# Mutating a minibinder against a DUF3135 domain

The target was a DUF3135 domain-containing protein from Natronospirillum. All structures and effects on binding described here came from computational prediction, not from laboratory tests.

Target sequence: MPATGTWEPEQDQLKPDPSRVRTWLQRDWQQPDDLKQLDDLDQASLQRWIDLPEERWAALLDSLSTDQLVGLMRLCTLAEQHLAGCAAGEQSVVIHAFRRYRQQLGRPDPELTRWIRSHSDNRFLPYGPAL

Starting binder: SEEERRRLRKIYDIKAEFYDPFAPDVEERRRRVARGEEGAEPVTEEEYEQYLWAKEEMEELERLL

The predicted pose of the binder on its target:
């Protein structure tokens, strides 16, 4: 009996498209109005991707620089709060991105953590809203 | 309710993963500066406020659990 994952279906499962995400990360994401930079197709794609399990995001997240991780956290924090269908709760990719960001920097930047607190109602996020 | 308690435990676990490693760092750096150790890295006002906010949140979660 094989012990590897090759006997499981190699499903072409829904996962974030790295090229499109990286294109989004070339833009600045600081305030809710910045979400207007996403057209309808991008918003629909993000809606499908934003609460996917960490393993669907992992390869992309592991490939991102610190600045790109910050951009993704900002984009997704705003999207979860302001785009219909994007609320992610405990499934938030921001948590997965923050984990990698911390591994790269060692200490969280207070400016970023204050920003997250100001822009999210998601109590599951590190440095998200107070109780 | 048991459902809300489970939810609070999940919130606590996620936040603790990110807050617990940094509280001792902030505390030790403040002690080193207070002792006058040369080369001690000071804690900025922003870092200390972040630490206090996180500490208060963890204390509140512990009270509710």
């Amino acid at each position: 009996m094989p012990a590897t994952g090759t006997w499981e279906p190699e499903q072409d499962q829904l996962k974030p498209d790295p090229s499109r995400v990286r294109t989004w990360l070339q833009r600045d994401w600081q305030q809710p109005d910045d979400l207007k930079q996403l057209d309808d197709l991008d918003q629909a794609s993000l809606q499908r991707w934003i609460d996917l399990p960490e393993e669907r995001w992992a390869a992309l997240l592991d490939s991102l620089s610190t600045d790109q991780l910050v951009g993704l956290m900002r984009l997704c924090t705003l999207a979860e709060q302001h785009l219909a269908g994007c609320a992610a709760g405990e499934q938030s990719v921001v948590i997965h991105a923050f984990r990698r960001y911390r591994q790269q920097l060692g200490r969280p930047d207070p400016e970023l953590t204050r920003w997250i607190r100001s822009h999210s109602d998601n109590r599951f996020l590190p440095y998200g809203p107070a109780l | 309710s048991e459902e809300e308690r489970r939810r609070l435990r999940k919130i606590y676990d996620i936040k603790a993963e990110f807050y617990d490693p940094f509280a001792p760092d902030v505390e030790e750096r403040r002690r080193r500066v207070a002792r006058g150790e040369e080369g001690a890295e000071p804690v900025t006002e922003e870092e200390y406020e972040q630490y206090l906010w996180a500490k208060e949140e963890m204390e509140e979660l512990e009270r509710l659990l």

The 65-residue binder met the target with two helices and the loop between them. Its first helix lay against the target's helical Ile95, Phe98, Arg99 and Arg102, and against loop residues including Arg107 and Arg123 to Tyr127. Its second helix ran past the target's Pro110, Thr113 and Arg117 to the tail ending at Leu131. Each variant was built from the best design so far and compared with it.

## K15Y/Y19M

In the binder's first helix, Lys15 hydrogen-bonded to the backbone of the target's Arg123 and Leu125, and Tyr19 to that of Tyr127. Relative to the starting design, K15Y/Y19M made the predicted interaction much weaker, and both mutations were dropped. No reliable pose emerged. Lost backbone bonds may have been responsible, but neither mutation was tested alone.

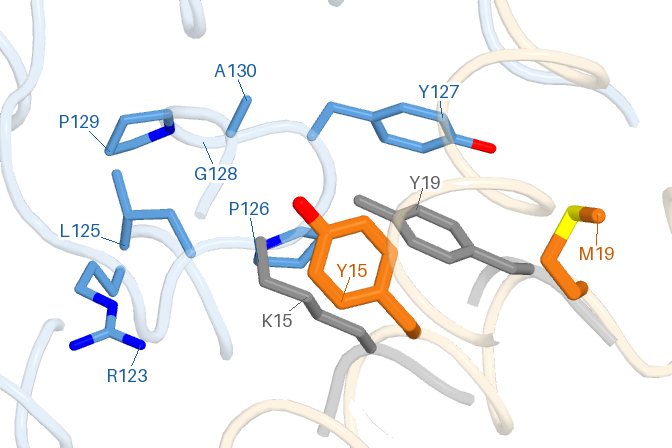
K15Y/Y19M laid onto the earlier pose near target Arg123 to Ala130, with old side chains gray, new ones orange and target residues blue. In every panel, a dashed line is a polar contact in that particular model; only those that persist from model to model count as bonds in the text.

## D25W/R29E

The binder's Asp25 formed a salt bridge with the target's Arg107, while its Arg29 rested against that same arginine despite their like charges. D25W/R29E seemed not to matter for predicted binding and was not kept. Trp25 leaned on Arg107, Glu29 had no lasting contact, and the binder's Glu47 picked up a bridge to Arg107. Gains and losses may have canceled.

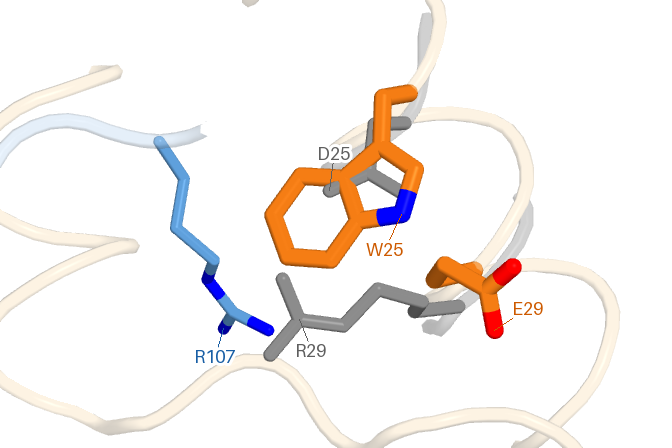
D25W/R29E beside target Arg107.

## P42E/A54F

Neither Pro42, in the binder's loop, nor Ala54, in its second helix, touched the target consistently. Checked in silico, P42E/A54F looked like an upgrade and became the best design so far. Glu42 still made no regular contact, but Phe54 reached the target's Tyr127. Added aromatic packing was the likelier explanation, although the mutations were not separated.

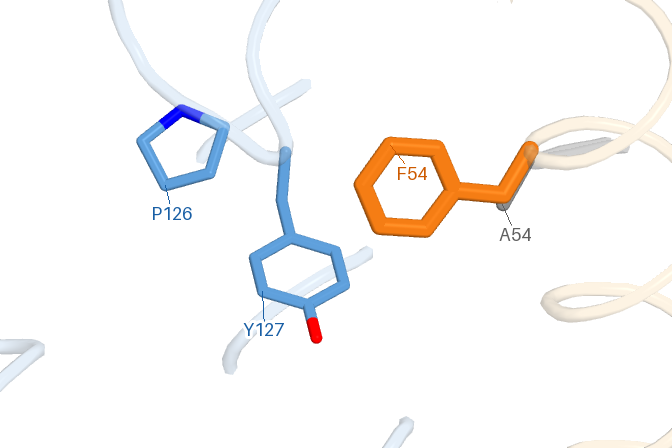
A54F beside target Pro126 and Tyr127.

## E57Q

Glu57, in the binder's second helix, lay against the target's Ala130. With E57Q included, the binder was expected to outbind the best design so far, and the mutation was carried forward. Gln57 hydrogen-bonded to the Ala130 backbone, and the binder's Glu49 gained a salt bridge to the target's Arg117. A neutral amide, which can donate as well as accept hydrogen bonds, probably suited this tail better than a carboxylate.

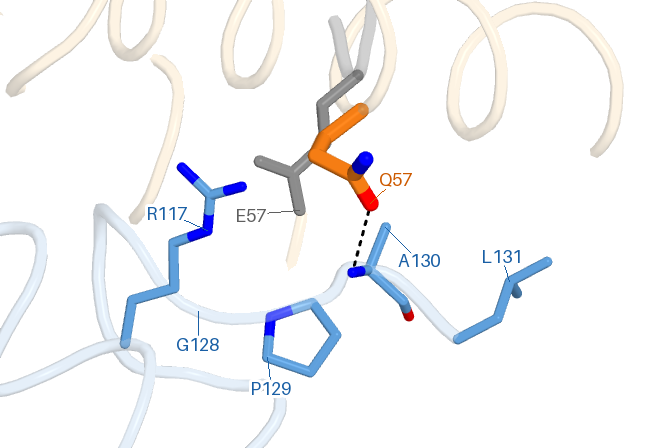
E57Q with target Arg117 and Gly128 to Leu131.

## E46D

The binder's Glu46, also in the second helix, touched the target's Pro110 and Arg114 and formed a salt bridge with the latter. When E46D was modeled, the complex was essentially unaffected, so glutamate stayed. Asp46 retained the bridge and the Pro110 contact, suggesting that either acid could reach far enough.

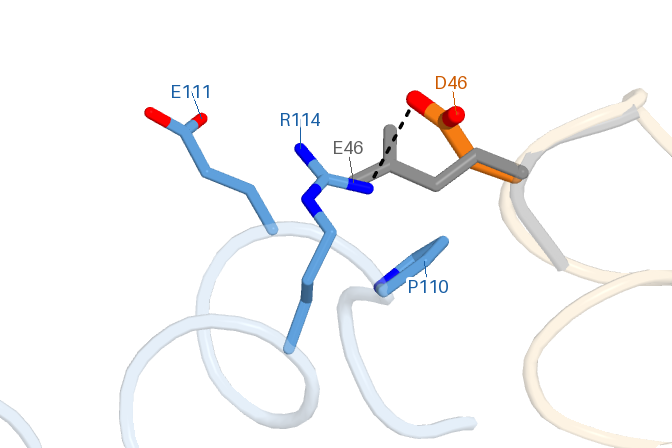
E46D with target Pro110, Glu111 and Arg114.

## E46W/Q50W/F54I

Besides Glu46, this variant changed the binder's Gln50, which hydrogen-bonded to the target's Thr113 and Arg117, and Phe54, which lay against Pro126 and Tyr127. Relative to the best design so far, E46W/Q50W/F54I made the predicted interaction far weaker and was discarded. Both tryptophans touched the target, but the salt bridge and hydrogen bonds at those positions disappeared, and Ile54 only grazed Pro126. Any of these losses could have contributed.

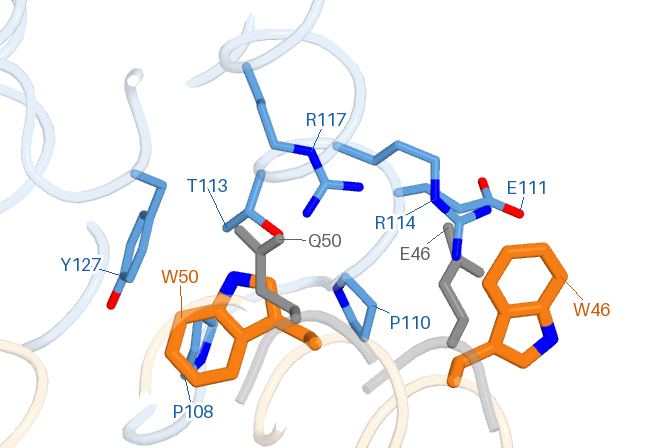
Q50W and E46W among target Pro108, Pro110, Thr113, Arg114, Arg117 and Tyr127.

## R29E/W53E

The binder's Arg29 lay beside the target's Arg107, and Trp53 covered the target's Arg117 and Tyr127 to Pro129. R29E/W53E seemed to hurt predicted binding badly and was not adopted. Neither glutamate held a contact, and the binder's Asp25 and Glu49 lost their salt bridges. Because R29E had appeared in a neutral variant, suspicion fell mainly on removing the broad indole ring, though W53E was not isolated.

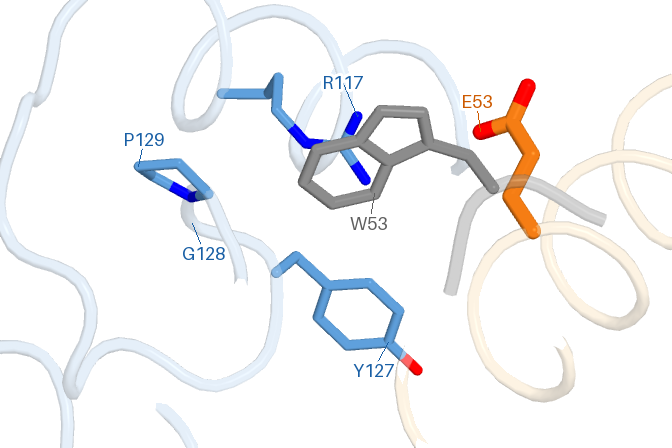
W53E with target Arg117, Tyr127, Gly128 and Pro129.

## F18L/D25E

The binder's Phe18 sat among the target's Ile95, Phe98, Arg99, Arg102 and Pro126, while Asp25 paired with Arg107. In silico, F18L/D25E looked like a large downgrade, and the earlier residues stayed. Glu25 preserved the salt bridge, whereas Leu18 reached only Phe98 and Pro126. The smaller side chain probably underfilled a site suited to a flat ring.

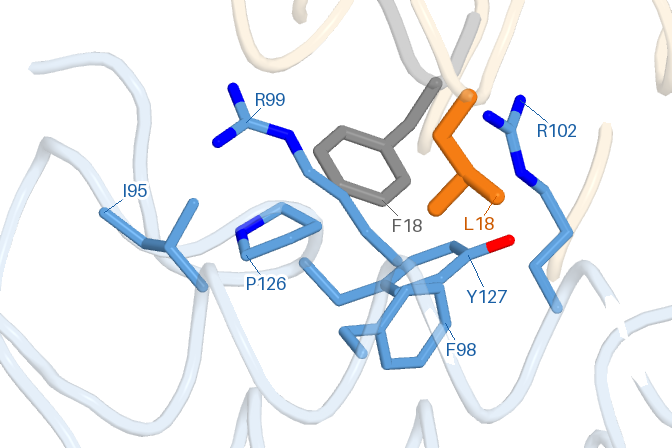
F18L among target Ile95, Phe98, Arg99, Arg102, Pro126 and Tyr127.

## K15Q/Y19F/Q50L

The binder's Lys15 now bonded to the backbone of the target's Arg123, Leu125 and Gly128, Tyr19 had no persistent contact, and Gln50 bonded to Thr113 and Arg117. With K15Q/Y19F/Q50L included, the binder was predicted to outperform the best design so far, and all three were carried forward.

Gln15 bonded to the backbone of Arg123, Leu125 and Tyr127, Phe19 stayed out of regular contact, and Leu50 nestled against the target's Pro108, Pro110 and Thr113. Glutamine may have helped by satisfying the backbone without placing a positive charge near an arginine, and leucine by covering nonpolar proline rings. The credit could not be divided.

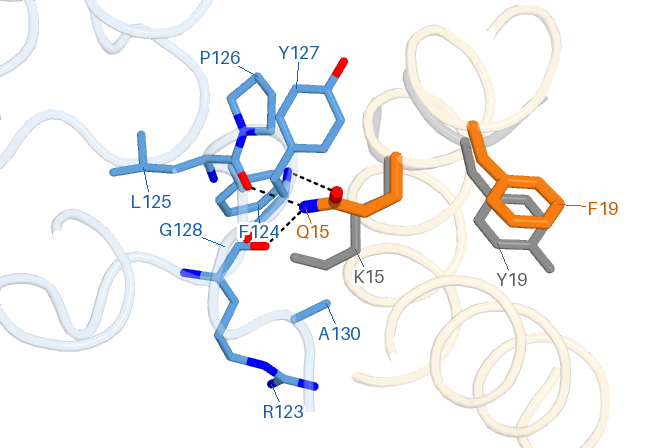
K15Q and Y19F beside target Arg123 to Gly128 and Ala130.

## I11M/Q15N

The binder's Ile11 rested on the target's Arg123, Phe124 and Ala130, one helical turn from Gln15 and its backbone bonds. When I11M/Q15N was modeled, the complex was destabilized, so neither mutation was retained. Met11 lost Ala130, and Asn15 merely brushed the loop. Asparagine carries the same amide as glutamine but is one methylene shorter, which plausibly left those bonds out of reach.

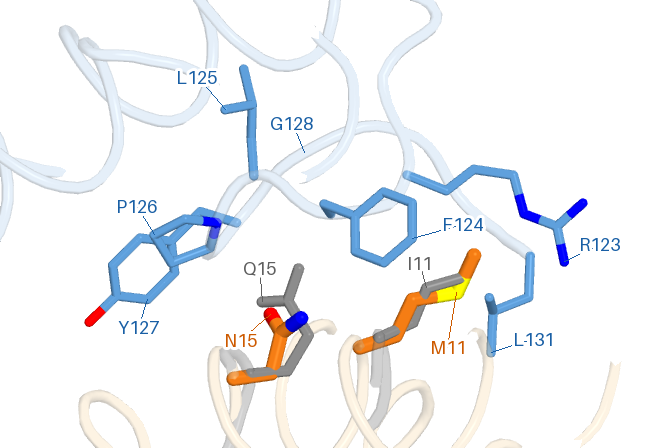
Q15N and I11M beside target Arg123 to Gly128 and Leu131.

## P21V/L61K

The binder's Pro21 skimmed the target's Arg102, and Leu61, late in the second helix, touched Leu131. Relative to the best design so far, P21V/L61K made the predicted interaction much weaker and was set aside. The variant had no dependable pose to inspect. Replacing proline might have altered the first helix, or lysine might have spoiled a nonpolar contact.

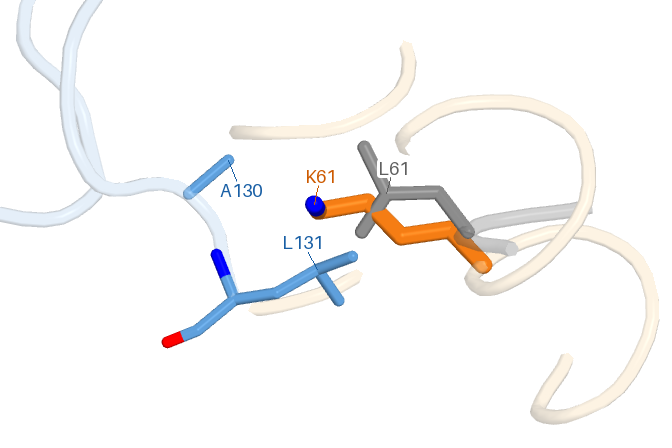
L61K laid onto the earlier pose, beside target Ala130 and Leu131.

## E47N

Glu47, in the binder's second helix, made only glancing contact with the target's Arg107 and Pro110. E47N seemed to hurt predicted binding severely, so glutamate remained. Asn47 grazed the target's Pro108, while the binder's Glu17 and Glu41 lost their bridges to Arg102 and Arg107. The local contacts did not explain so large an effect, though removing negative charge near an arginine-rich surface may have shifted the pose.

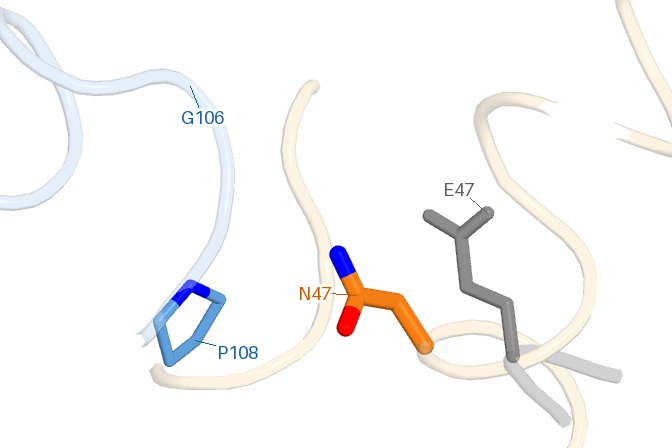
E47N near target Gly106 and Pro108, with the old binder laid onto the new pose.

## E47L/L50M

This variant changed the binder's lightly engaged Glu47 together with Leu50, which sat against the target's Pro108, Pro110 and Thr113. Checked computationally, E47L/L50M looked like a downgrade and was dropped. Leu47 touched Pro110, and Met50 kept leucine's partners while adding Tyr127. The extra packing did not account for the decline, but losing the charge at position 47 would fit both this result and E47N.

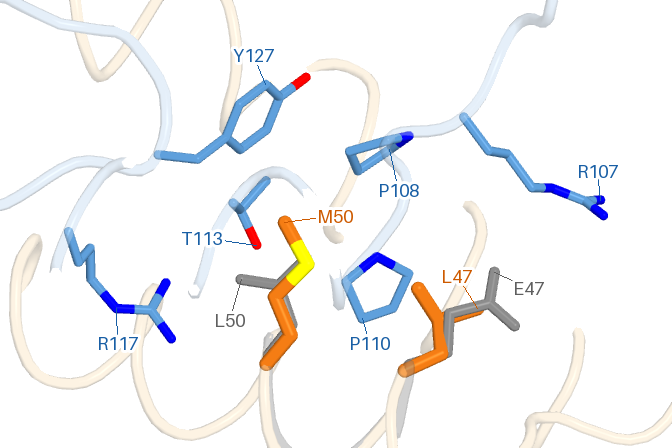
L50M and E47L with target Arg107, Pro108, Pro110, Thr113, Arg117 and Tyr127.

## I11Q/D25E/L61W

The binder's Ile11 touched the target's Arg123, Phe124 and Ala130, Asp25 paired with Arg107, and Leu61 met Leu131. With I11Q/D25E/L61W included, the binder was expected to underperform the best design so far, which therefore stood. Glu25 kept its bridge, Gln11 lost Ala130, and Trp61 left Leu131 for Arg123, Pro129 and Ala130. The binder's Gln57 also lost Leu131, so a disturbed fit around the tail was a possible cause.

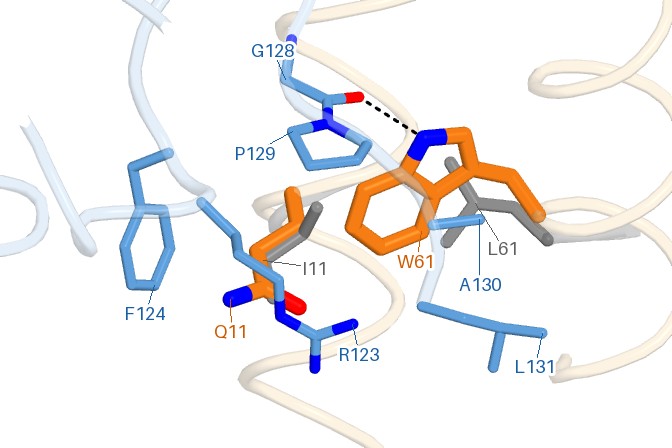
I11Q and L61W with target Arg123, Phe124 and Gly128 to Leu131.

## K10Y/Q15T

The binder's Lys10 formed a salt bridge with the target's Glu90, and Gln15 bonded to the backbone of Arg123, Leu125 and Tyr127. When K10Y/Q15T was modeled, the complex was greatly destabilized, and the variant was discarded. Its placement was too uncertain to assign contacts. Tyrosine lacks the charge for the bridge, and threonine was probably too short to replace glutamine.

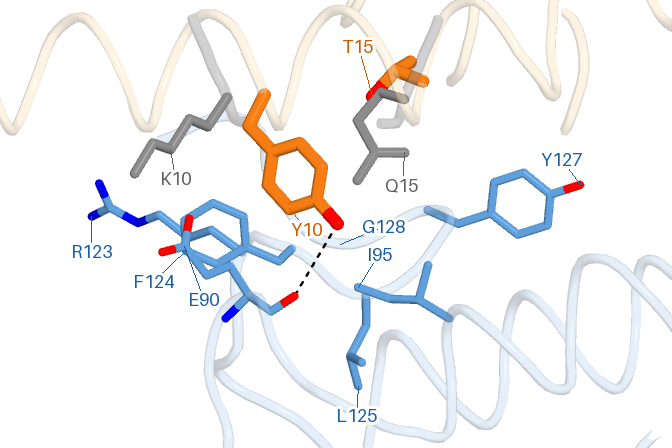
Q15T and K10Y with target Glu90, Ile95, Arg123 to Leu125, Tyr127 and Gly128.

## R29V

The binder's Arg29 still lay against the target's like-charged Arg107. Relative to the best design so far, R29V made the predicted interaction far weaker and was not kept. Val29 had no stable contact, the binder's Glu17 lost its bonds to Arg102, and its Phe22 lost Pro108. Since D25W/R29E had been tolerated, arginine was not always required here. Valine's poor helix-forming tendency may have mattered, but the cause remained unclear.

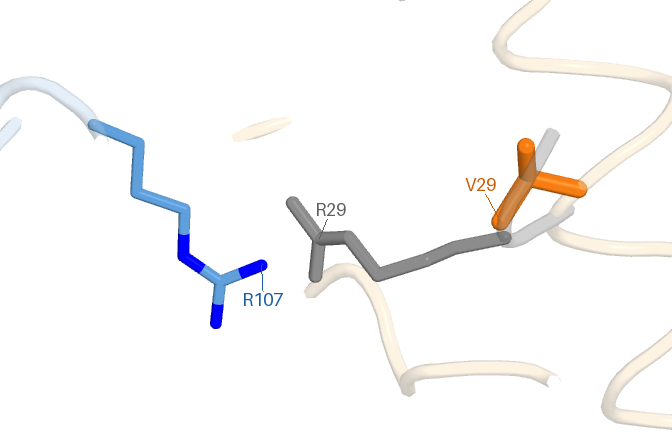
R29V beside target Arg107.

## R7E/L50E

Arg7, early in the binder's first helix, lightly touched the target's Arg123 and Phe124, while Leu50 covered Pro108, Pro110 and Thr113. R7E/L50E seemed to hurt predicted binding and was left out. Glu7 lay against Phe124. Glu50 gained a hydrogen bond to Thr113 and a salt bridge to Arg117 but gave up Pro108. Those bonds may not have repaid the cost of partly burying a charge, although R7E could also have contributed.

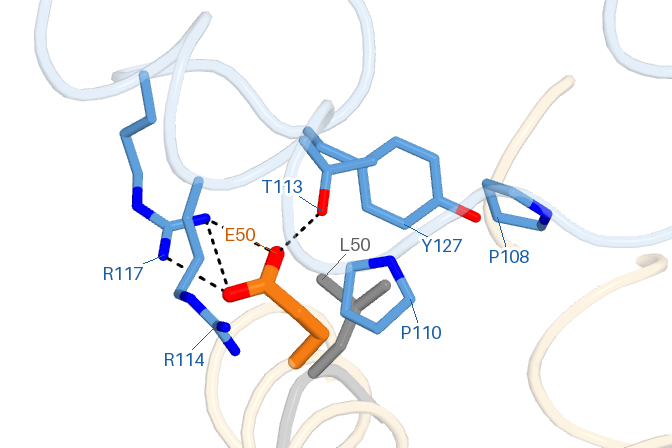
L50E with target Pro108, Pro110, Thr113, Arg114, Arg117 and Tyr127.

## The resulting design

The best design overall carried K15Q/Y19F/P42E/Q50L/A54F/E57Q. It was predicted to bind far better than the starting design, and its interface was modeled with confidence.

Final binder: SEEERRRLRKIYDIQAEFFDPFAPDVEERRRRVARGEEGAEEVTEEEYELYLWFKEQMEELERLL

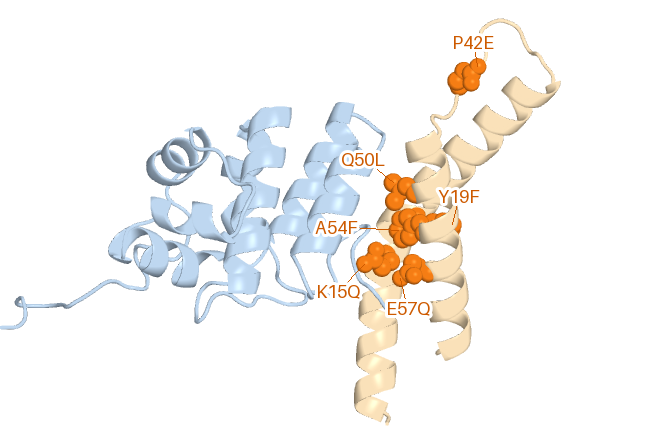
The final complex, with the target pale blue, the binder pale orange and side chains that differ from the start shown as orange spheres.

## What this target wants from a binder

The predictions favored aromatic rings around the target's Tyr127. The binder's Phe18 fitted between it and Phe98, Arg99 and Arg102, Trp53 spanned it and Arg117, and Phe54 added further cover. Aliphatic side chains accompanied them: Ile11 and Ile14 at the target's Phe124, Leu50 at Pro108 and Pro110, and Leu61 at Leu131. Much of this evidence came from combined mutations, so individual preferences remained inferences.

For the exposed backbone of the target's Arg123 to Tyr127, the models favored a long hydrogen-bond donor at binder position 15, with glutamine in the best design. Glutamine was also preferred to glutamate at position 57, beside the target's tail. In the favored design, the binder's Glu17 paired with the target's Arg99 and Arg102, Asp25 and Glu41 with Arg107, and Lys10 with Glu90. Either acid served at position 46, opposite Arg114.

The predictions argued against variants that replaced the binder's rings at 18, 53 or 54 with nonaromatic side chains, shortened residue 15, removed the acid at 47 or put valine at 29. Extra bulk or a new salt bridge did not guarantee a computed gain, and even a residue at the edge of the interface could matter greatly.